Researcher: The target is tellurite resistance protein TerB from Xaviernesmea: MPTSASPQDALVYVMVMVAAADAVMADPELRRIGHIVRSLPVFDDFTDHRLVRAARDCATLLAGPEGLDITLEVVREALPTRLHETAYALGAELAAADGRLRLEEMRLLDMLRERLGLDRLVCAALDRAAIARSRRAPSQTT

The starting nanobody is: QVQLVETGGGLVQPGGSLRLSCTASGFISSKRLATWYRQAPGKQRELVAVILLRRNASNYTDSVRGRFTISRDNTKNMVYLQMNSLKPEDTAVYYCNVSVSESWGQGTQVTVSS

Here is the predicted structure of the unmutated complex.
């Protein structure tokens, strides 16, 4: 059966939007998304082929004149309410991957919070958790 | 029961035009988005076009941008895909979806042959 945008596709769209906030998604970012997809139960039965297609569909949605608004609406429509916090958490985790939140990523996360109707305190906690999880150990050599 | 009905497909020469129509079983005015997908033999279904039904904003896959136009008519409860300057690589079964629905029609075949 052919598929429309699934909840799983929408979660990938969130991660791609955040990873591409600087206009170019590098191989390490795509690899990170792939790692998340393979490690979380929400992506059960989600194949690598499906991931590539979802990423391409997201890039298509984002490239047009109102791309971000359209993509966020697709995400809202495809995600059941019980996955809204999951979507935000994944976006925050990608945004915090290098230990800091850039302005572009913070703006995107705020748009996501508003579009999904999420509580600001919940999102602040998810942001903090993502930053906390991305920290490196104190400098140690070899 | 029929949920979504796609019509308007057919055989056309390269450079020709077709207008696809999609009729949904509910009022499209209560829905937020509509999409057209296509599936060529042996390939996975790909996104063609999307429209926000309440804001009339649209977007397209790169291979059809400038040639295809997605639109809606809330009073007739219809979503359309106007396809101009058709190419052989546009040959596929075309499917519509209103909102993110698990309901699919049978699609409509578009064949562009030289």
């Amino acid at each position: 059966m052919p598929t429309s945008a699934s909840p799983q596709d929408a979660l990938v769209y969130v991660m791609v939007m955040v990873a591409a906030a600087d206009a170019v998604m590098a191989d390490p970012e795509l690899r990170r998304i792939g790692h998340i997809v393979r490690s979380l139960p929400v992506f059960d039965d989600f194949t690598d082929h499906r991931l590539v297609r979802a990423a391409r569909d997201c890039a298509t949605l984002l490239a047009g004149p109102e791309g971000l608004d359209i993509t966020l609406e697709v995400v809202r429509e495809a995600l059941p309410t019980r996955l809204h916090e999951t979507a935000y958490a994944l976006g925050a985790e990608l945004a915090a991957a290098d230990g800091r939140l850039r302005l572009e990523e913070m703006r995107l996360l705020d748009m996501l919070r508003e579009r999904l109707g999420l509580d600001r305190l919940v999102c602040a906690a998810l942001d903090r958790a993502a930053i906390a999880r991305s920290r490196r150990a104190p400098s140690q050599t070899t | 029961q029929v949920q979504l009905v796609e019509t308007g497909g057919g055989l056309v020469q390269p450079g020709g035009s077709l207008r696809l129509s999609c009729t949904a079983s509910g009022f499209i005015s209560s829905k937020r988005l509509a999409t057209w997908y296509r599936q060529a033999p042996g390939k996975q279904r790909e996104l063609v076009a999307v429209i926000l039904l309440r804001r009339n904003a649209s977007n397209y896959t790169d291979s059809v941008r400038g040639r295809f136009t997605i639109s809606r008519d809330n009073t007739k409860n219809m979503v359309y895909l106007q396809m101009n300057s058709l190419k052989p690589e546009d040959t596929a079964v075309y499917y519509c979806n209103v909102s993110v629905s698990e309901s699919w029609g049978q699609g409509t075949q578009v064949t562009v042959s030289s």

Where do they meet?

Modeller: Along the target's N-terminal loop and a helical face, where hydrophobic Leu61, Ile70 and Val74 lie beside acidic Asp69, Glu73 and Glu77. Numbering is sequential along each chain, not an antibody scheme. All structures and binding effects here are predicted, not measured.

Researcher: What is the expected affinity change for leucine 33 to lysine, in the nanobody's CDR1?

Modeller: A large decrease. Leu33 rests against the target's Glu73, Val74 and Glu77, whereas the mutant has no reliable pose. Despite the nearby acids, hydrophobic packing seems to matter more here. The starting design remains the incumbent, our best so far.

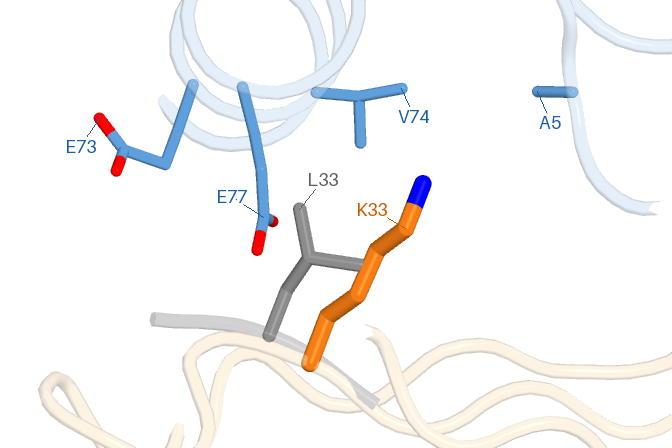
Leucine 33 to lysine, with the old side chain gray, the new one orange, and target Ala5, Glu73, Val74 and Glu77 blue. Only one of the repeated predictions is pictured each time, with dashes for its possible hydrogen bonds; some don't hold up in repeat predictions, and the text doesn't count them.

Researcher: How should asparagine 59 to histidine with valine 100 to tryptophan rank against the incumbent?

Modeller: Far below it in predicted binding. Asn59 in CDR2 hydrogen-bonds to the backbone of target Thr60 and Leu61, while Val100 in CDR3 meets target Ala5, Glu77 and Ala78. Either ring might crowd its site, but their effects cannot be separated.

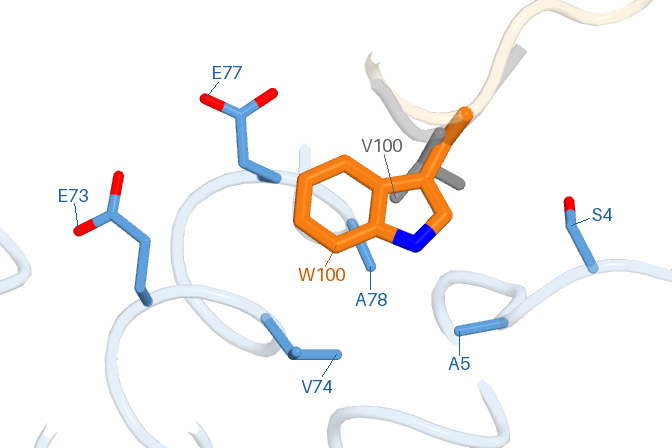
Valine 100 to tryptophan, overlaid on the earlier pose near target Ala5, Glu77 and Ala78.

Researcher: Does leucine 52 to aspartate favour binding or disfavour it?

Modeller: It strongly disfavours predicted binding. This CDR2 leucine lies against target Ile70 and Glu73. Aspartate probably sacrifices that packing while bringing negative charge to an acidic surface.

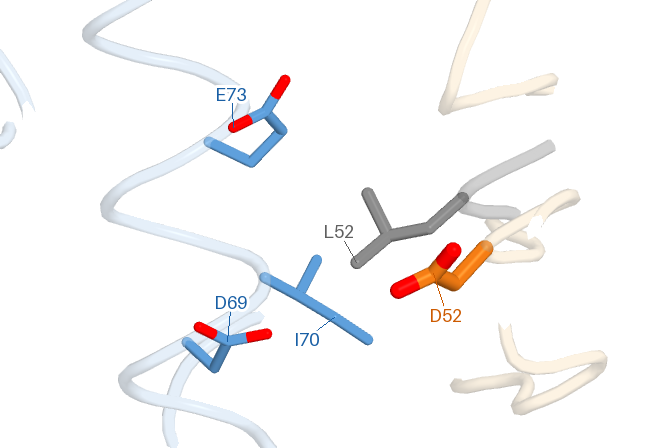
Leucine 52 to aspartate beside target Asp69, Ile70 and Glu73.

Researcher: Does leucine 52 to asparagine with serine 99 to histidine raise, lower or preserve binding?

Modeller: It lowers predicted binding sharply. Ser99 in CDR3 only grazes target Glu77. Even a neutral polar residue may replace Leu52 poorly, though the histidine could also be responsible.

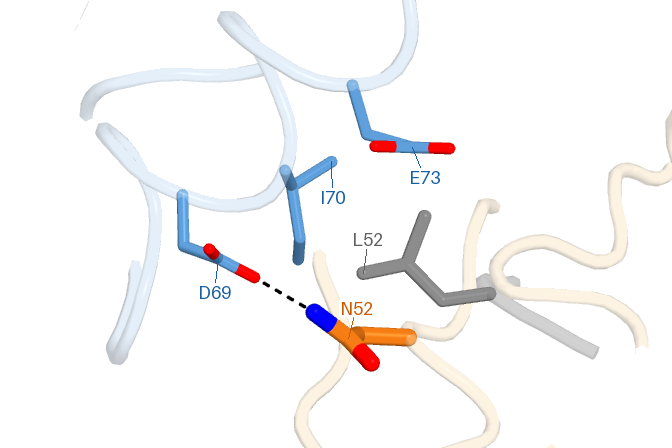
Leucine 52 to asparagine beside target Asp69, Ile70 and Glu73.

Researcher: Take arginine 55 to tryptophan, alanine 57 to phenylalanine and asparagine 59 to aspartate. Does this mutant retain, exceed or fall short of the incumbent's binding?

Modeller: It is predicted to fall far short. In CDR2, Arg55 brushes target Asp69, and Ala57 brushes target Glu66 and Ile70. Two bulky rings and a more negative loop may suit this acidic face poorly.

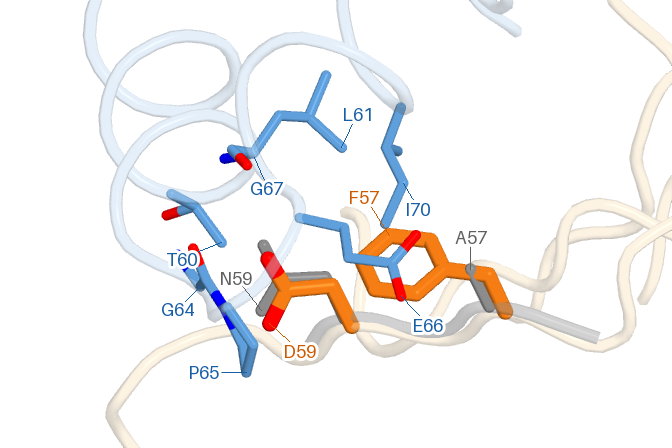
Asparagine 59 to aspartate and alanine 57 to phenylalanine, overlaid on the earlier pose near target Leu61, Glu66 and Ile70.

Researcher: What affinity change is expected from asparagine 97 to arginine with serine 99 to asparagine?

Modeller: A decrease is expected. The original CDR3 residues scarcely reach target Ser4 and Glu77, respectively, and the mutant cannot be placed with confidence, so the contacts leave this unexplained.

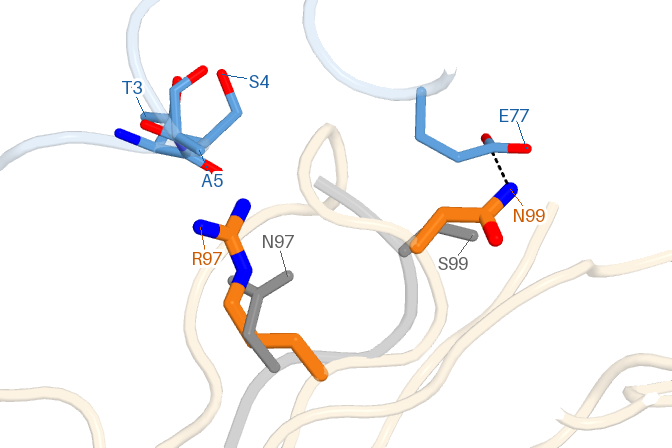
Asparagine 97 to arginine and serine 99 to asparagine near target Ser4 and Glu77.

Researcher: Where should valine 50 to leucine rank?

Modeller: Far below the incumbent in modelled binding. Val50 in CDR2 sits against target Leu61 and Ile70. Leucine is also hydrophobic, which suggests that size and branching matter in this spot.

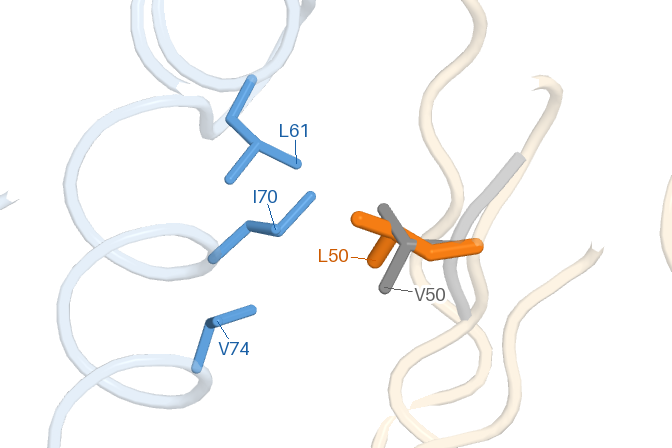
Valine 50 to leucine beside target Leu61, Ile70 and Val74.

Researcher: Does valine 100 to leucine favour binding or disfavour it?

Modeller: It favours predicted binding, and this mutant becomes the incumbent. Leu100 keeps the packing against target Ala5, Glu77 and Ala78, and its backbone gains a hydrogen bond to target Ser4. Elsewhere, binder Ala57 settles against target Ile70. The longer side chain may seat CDR3 better.

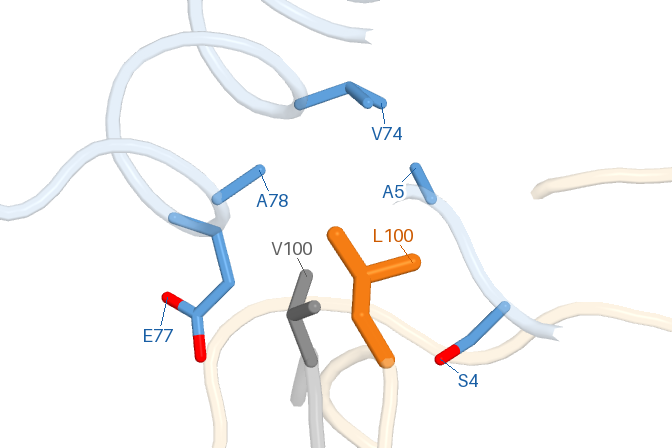
Valine 100 to leucine among target Ser4, Ala5, Glu77 and Ala78.

Researcher: Indicate whether arginine 55 to lysine with leucine 100 to asparagine raises, lowers or preserves binding.

Modeller: It roughly preserves computed binding, so the incumbent stays. Arg55 now forms salt bridges with target Asp69 and Glu73. Lysine keeps only the first but avoids the like charge of target Arg115. Asn100 gives up packing against target Glu77 and Ala78 but hydrogen-bonds to the backbone of target Ala5. These trades may cancel.

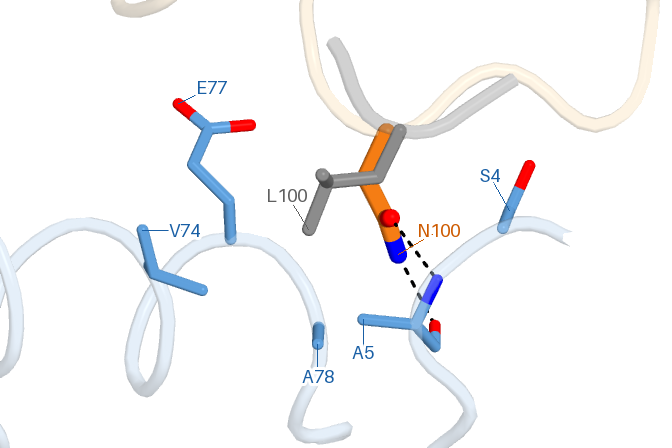
Leucine 100 to asparagine among target Ser4, Ala5, Glu77 and Ala78.

Researcher: With arginine 55 to tyrosine, serine 99 to histidine and leucine 100 to asparagine, does binding match, exceed or fall short of the incumbent's?

Modeller: It falls far short in the prediction, with no dependable pose. Tyrosine cannot make Arg55's salt bridges, and histidine may fit poorly by target Glu77. Since the previous mutant tolerates Asn100, suspicion falls on those two.

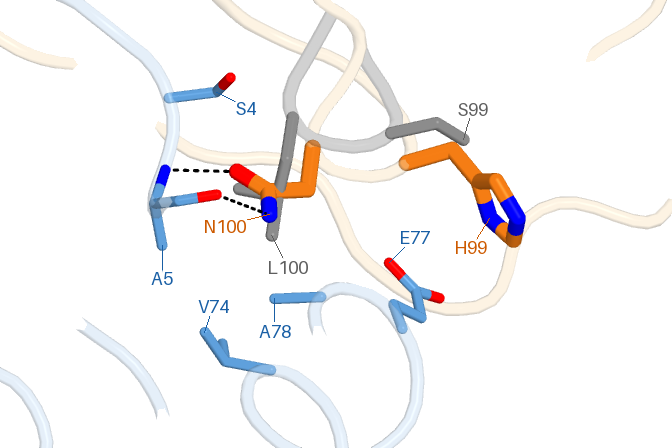
Leucine 100 to asparagine and serine 99 to histidine near target Ser4, Ala5 and Glu77.

Researcher: What is the expected affinity change for asparagine 59 to serine?

Modeller: A predicted increase, so Ser59 joins Leu100 in the incumbent. Like the asparagine it replaces, serine hydrogen-bonds to the backbone of target Leu61 and Ala63, but it also nestles against that leucine. Framework Leu47 gains contact with target Asp57. A shorter side chain may let the surfaces draw closer.

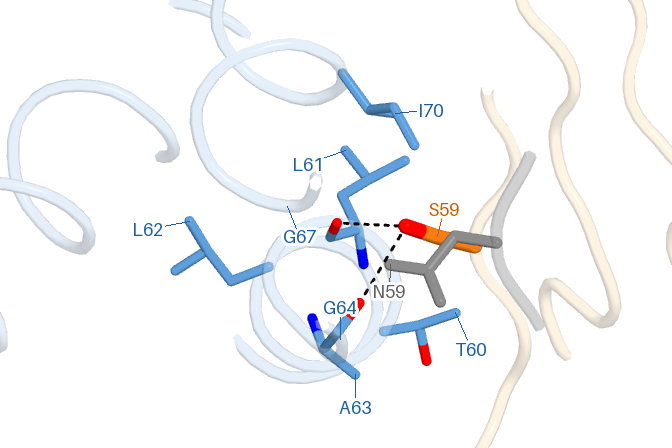
Asparagine 59 to serine beside target Thr60, Leu61, Ala63 and Gly64.

Researcher: How should leucine 52 to asparagine, serine 99 to isoleucine and serine 101 to alanine rank together?

Modeller: Far below the incumbent in predicted binding. In the incumbent, Leu52 contacts target Asp69, Ile70 and Glu73, Ser99 hydrogen-bonds to target Glu77, and Ser101's backbone bonds to target Ser4. Lost leucine packing is again plausible, but no mutation is isolated.

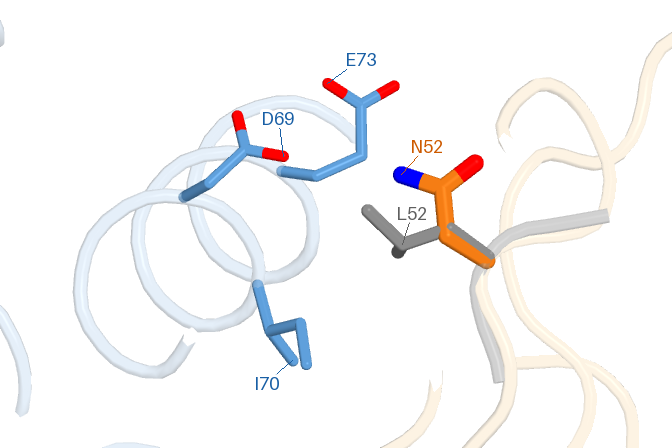
Leucine 52 to asparagine, overlaid on the earlier pose beside target Asp69, Ile70 and Glu73.

Researcher: Does arginine 55 to lysine alone favour binding or disfavour it?

Modeller: Neither, the prediction suggests, and the incumbent stays. The salt bridge to target Asp69 survives. Losing the one to Glu73 may be offset by less repulsion from target Arg76 and Arg115.

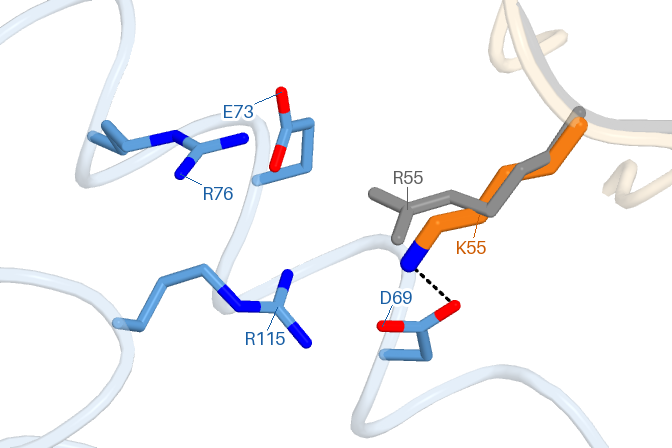
Arginine 55 to lysine near target Asp69, Glu73, Arg76 and Arg115.

Researcher: Do arginine 55 to lysine, serine 58 to valine and serine 99 to asparagine together raise, lower or preserve binding?

Modeller: They raise predicted binding, and all three carry forward. Lys55 again pairs with target Asp69. Val58, like the serine, only skims target Glu66 and Ile70, and Asn99 loses the hydrogen bond to target Glu77. Lysine alone is neutral, which points to the other mutations or the combination, but the contacts offer no clear reason.

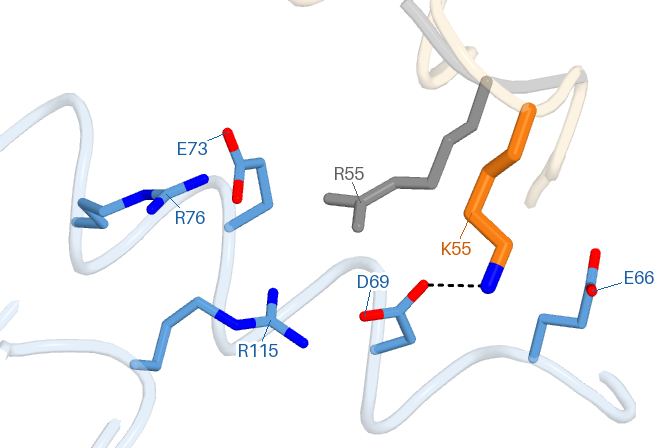
Arginine 55 to lysine near target Glu66, Asp69, Glu73, Arg76 and Arg115.

Researcher: Does leucine 52 to phenylalanine retain, exceed or fall short of the incumbent's binding?

Modeller: It is predicted to fall far short. Leucine's fit against target Asp69, Ile70 and Glu73 gives way to an uncertain pose. Alongside the polar replacements, this suggests the site needs leucine's shape as well as its hydrophobicity.

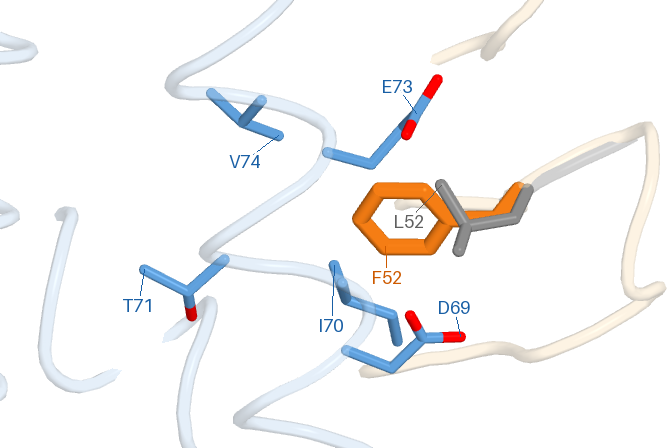
Leucine 52 to phenylalanine, overlaid on the earlier pose beside target Asp69, Ile70 and Glu73.

Researcher: What affinity change is expected from leucine 100 to asparagine with serine 101 to threonine?

Modeller: A predicted increase, and both are kept. Asn100 trades contacts with target Ser4, Glu77 and Ala78 for packing against Ala5 and a hydrogen bond to its backbone. Thr101's backbone bonds to target Ser4, which the incumbent's serine hardly reaches. Binder Lys55 also gains a salt bridge to target Glu66. The pair may hold the N-terminal loop better, though neither earns sole credit.

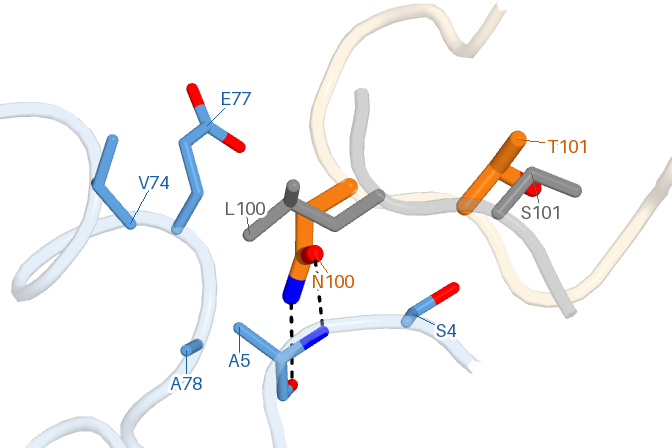
Leucine 100 to asparagine and serine 101 to threonine near target Ser4, Ala5 and Glu77.

Researcher: Which design is best overall?

Modeller: That one, with Lys55, Val58, Ser59, Asn99, Asn100 and Thr101. Its modelled interface is confident, and its predicted binding is far better than the starting design's. Its sequence is: QVQLVETGGGLVQPGGSLRLSCTASGFISSKRLATWYRQAPGKQRELVAVILLRKNAVSYTDSVRGRFTISRDNTKNMVYLQMNSLKPEDTAVYYCNVNNTESWGQGTQVTVSS

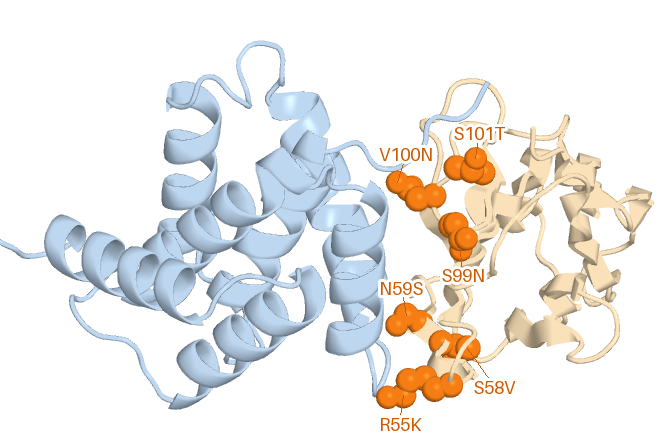
The final complex, with the target pale blue, the binder pale orange and side chains that differ from the start as orange spheres.

Researcher: What does this target want from a binder?

Modeller: The predictions favour a closely fitted aliphatic centre: binder Leu33, Val50 and Leu52 against target Leu61, Ile70 and Val74. Around it, positive side chains at binder positions 32, 54 and 55 pair with the target's acids, and a small polar serine at 59 reaches its backbone. The target's N-terminal loop is met by Asn100 with Thr101, supported by framework aromatics Tyr95 and Trp104.

They disfavour charge at binder positions 33 and 52 and extra bulk at 50 and 52. Rings at 55, 57, 59, 99 or 100 also deserve caution, though that evidence comes only from combined mutations.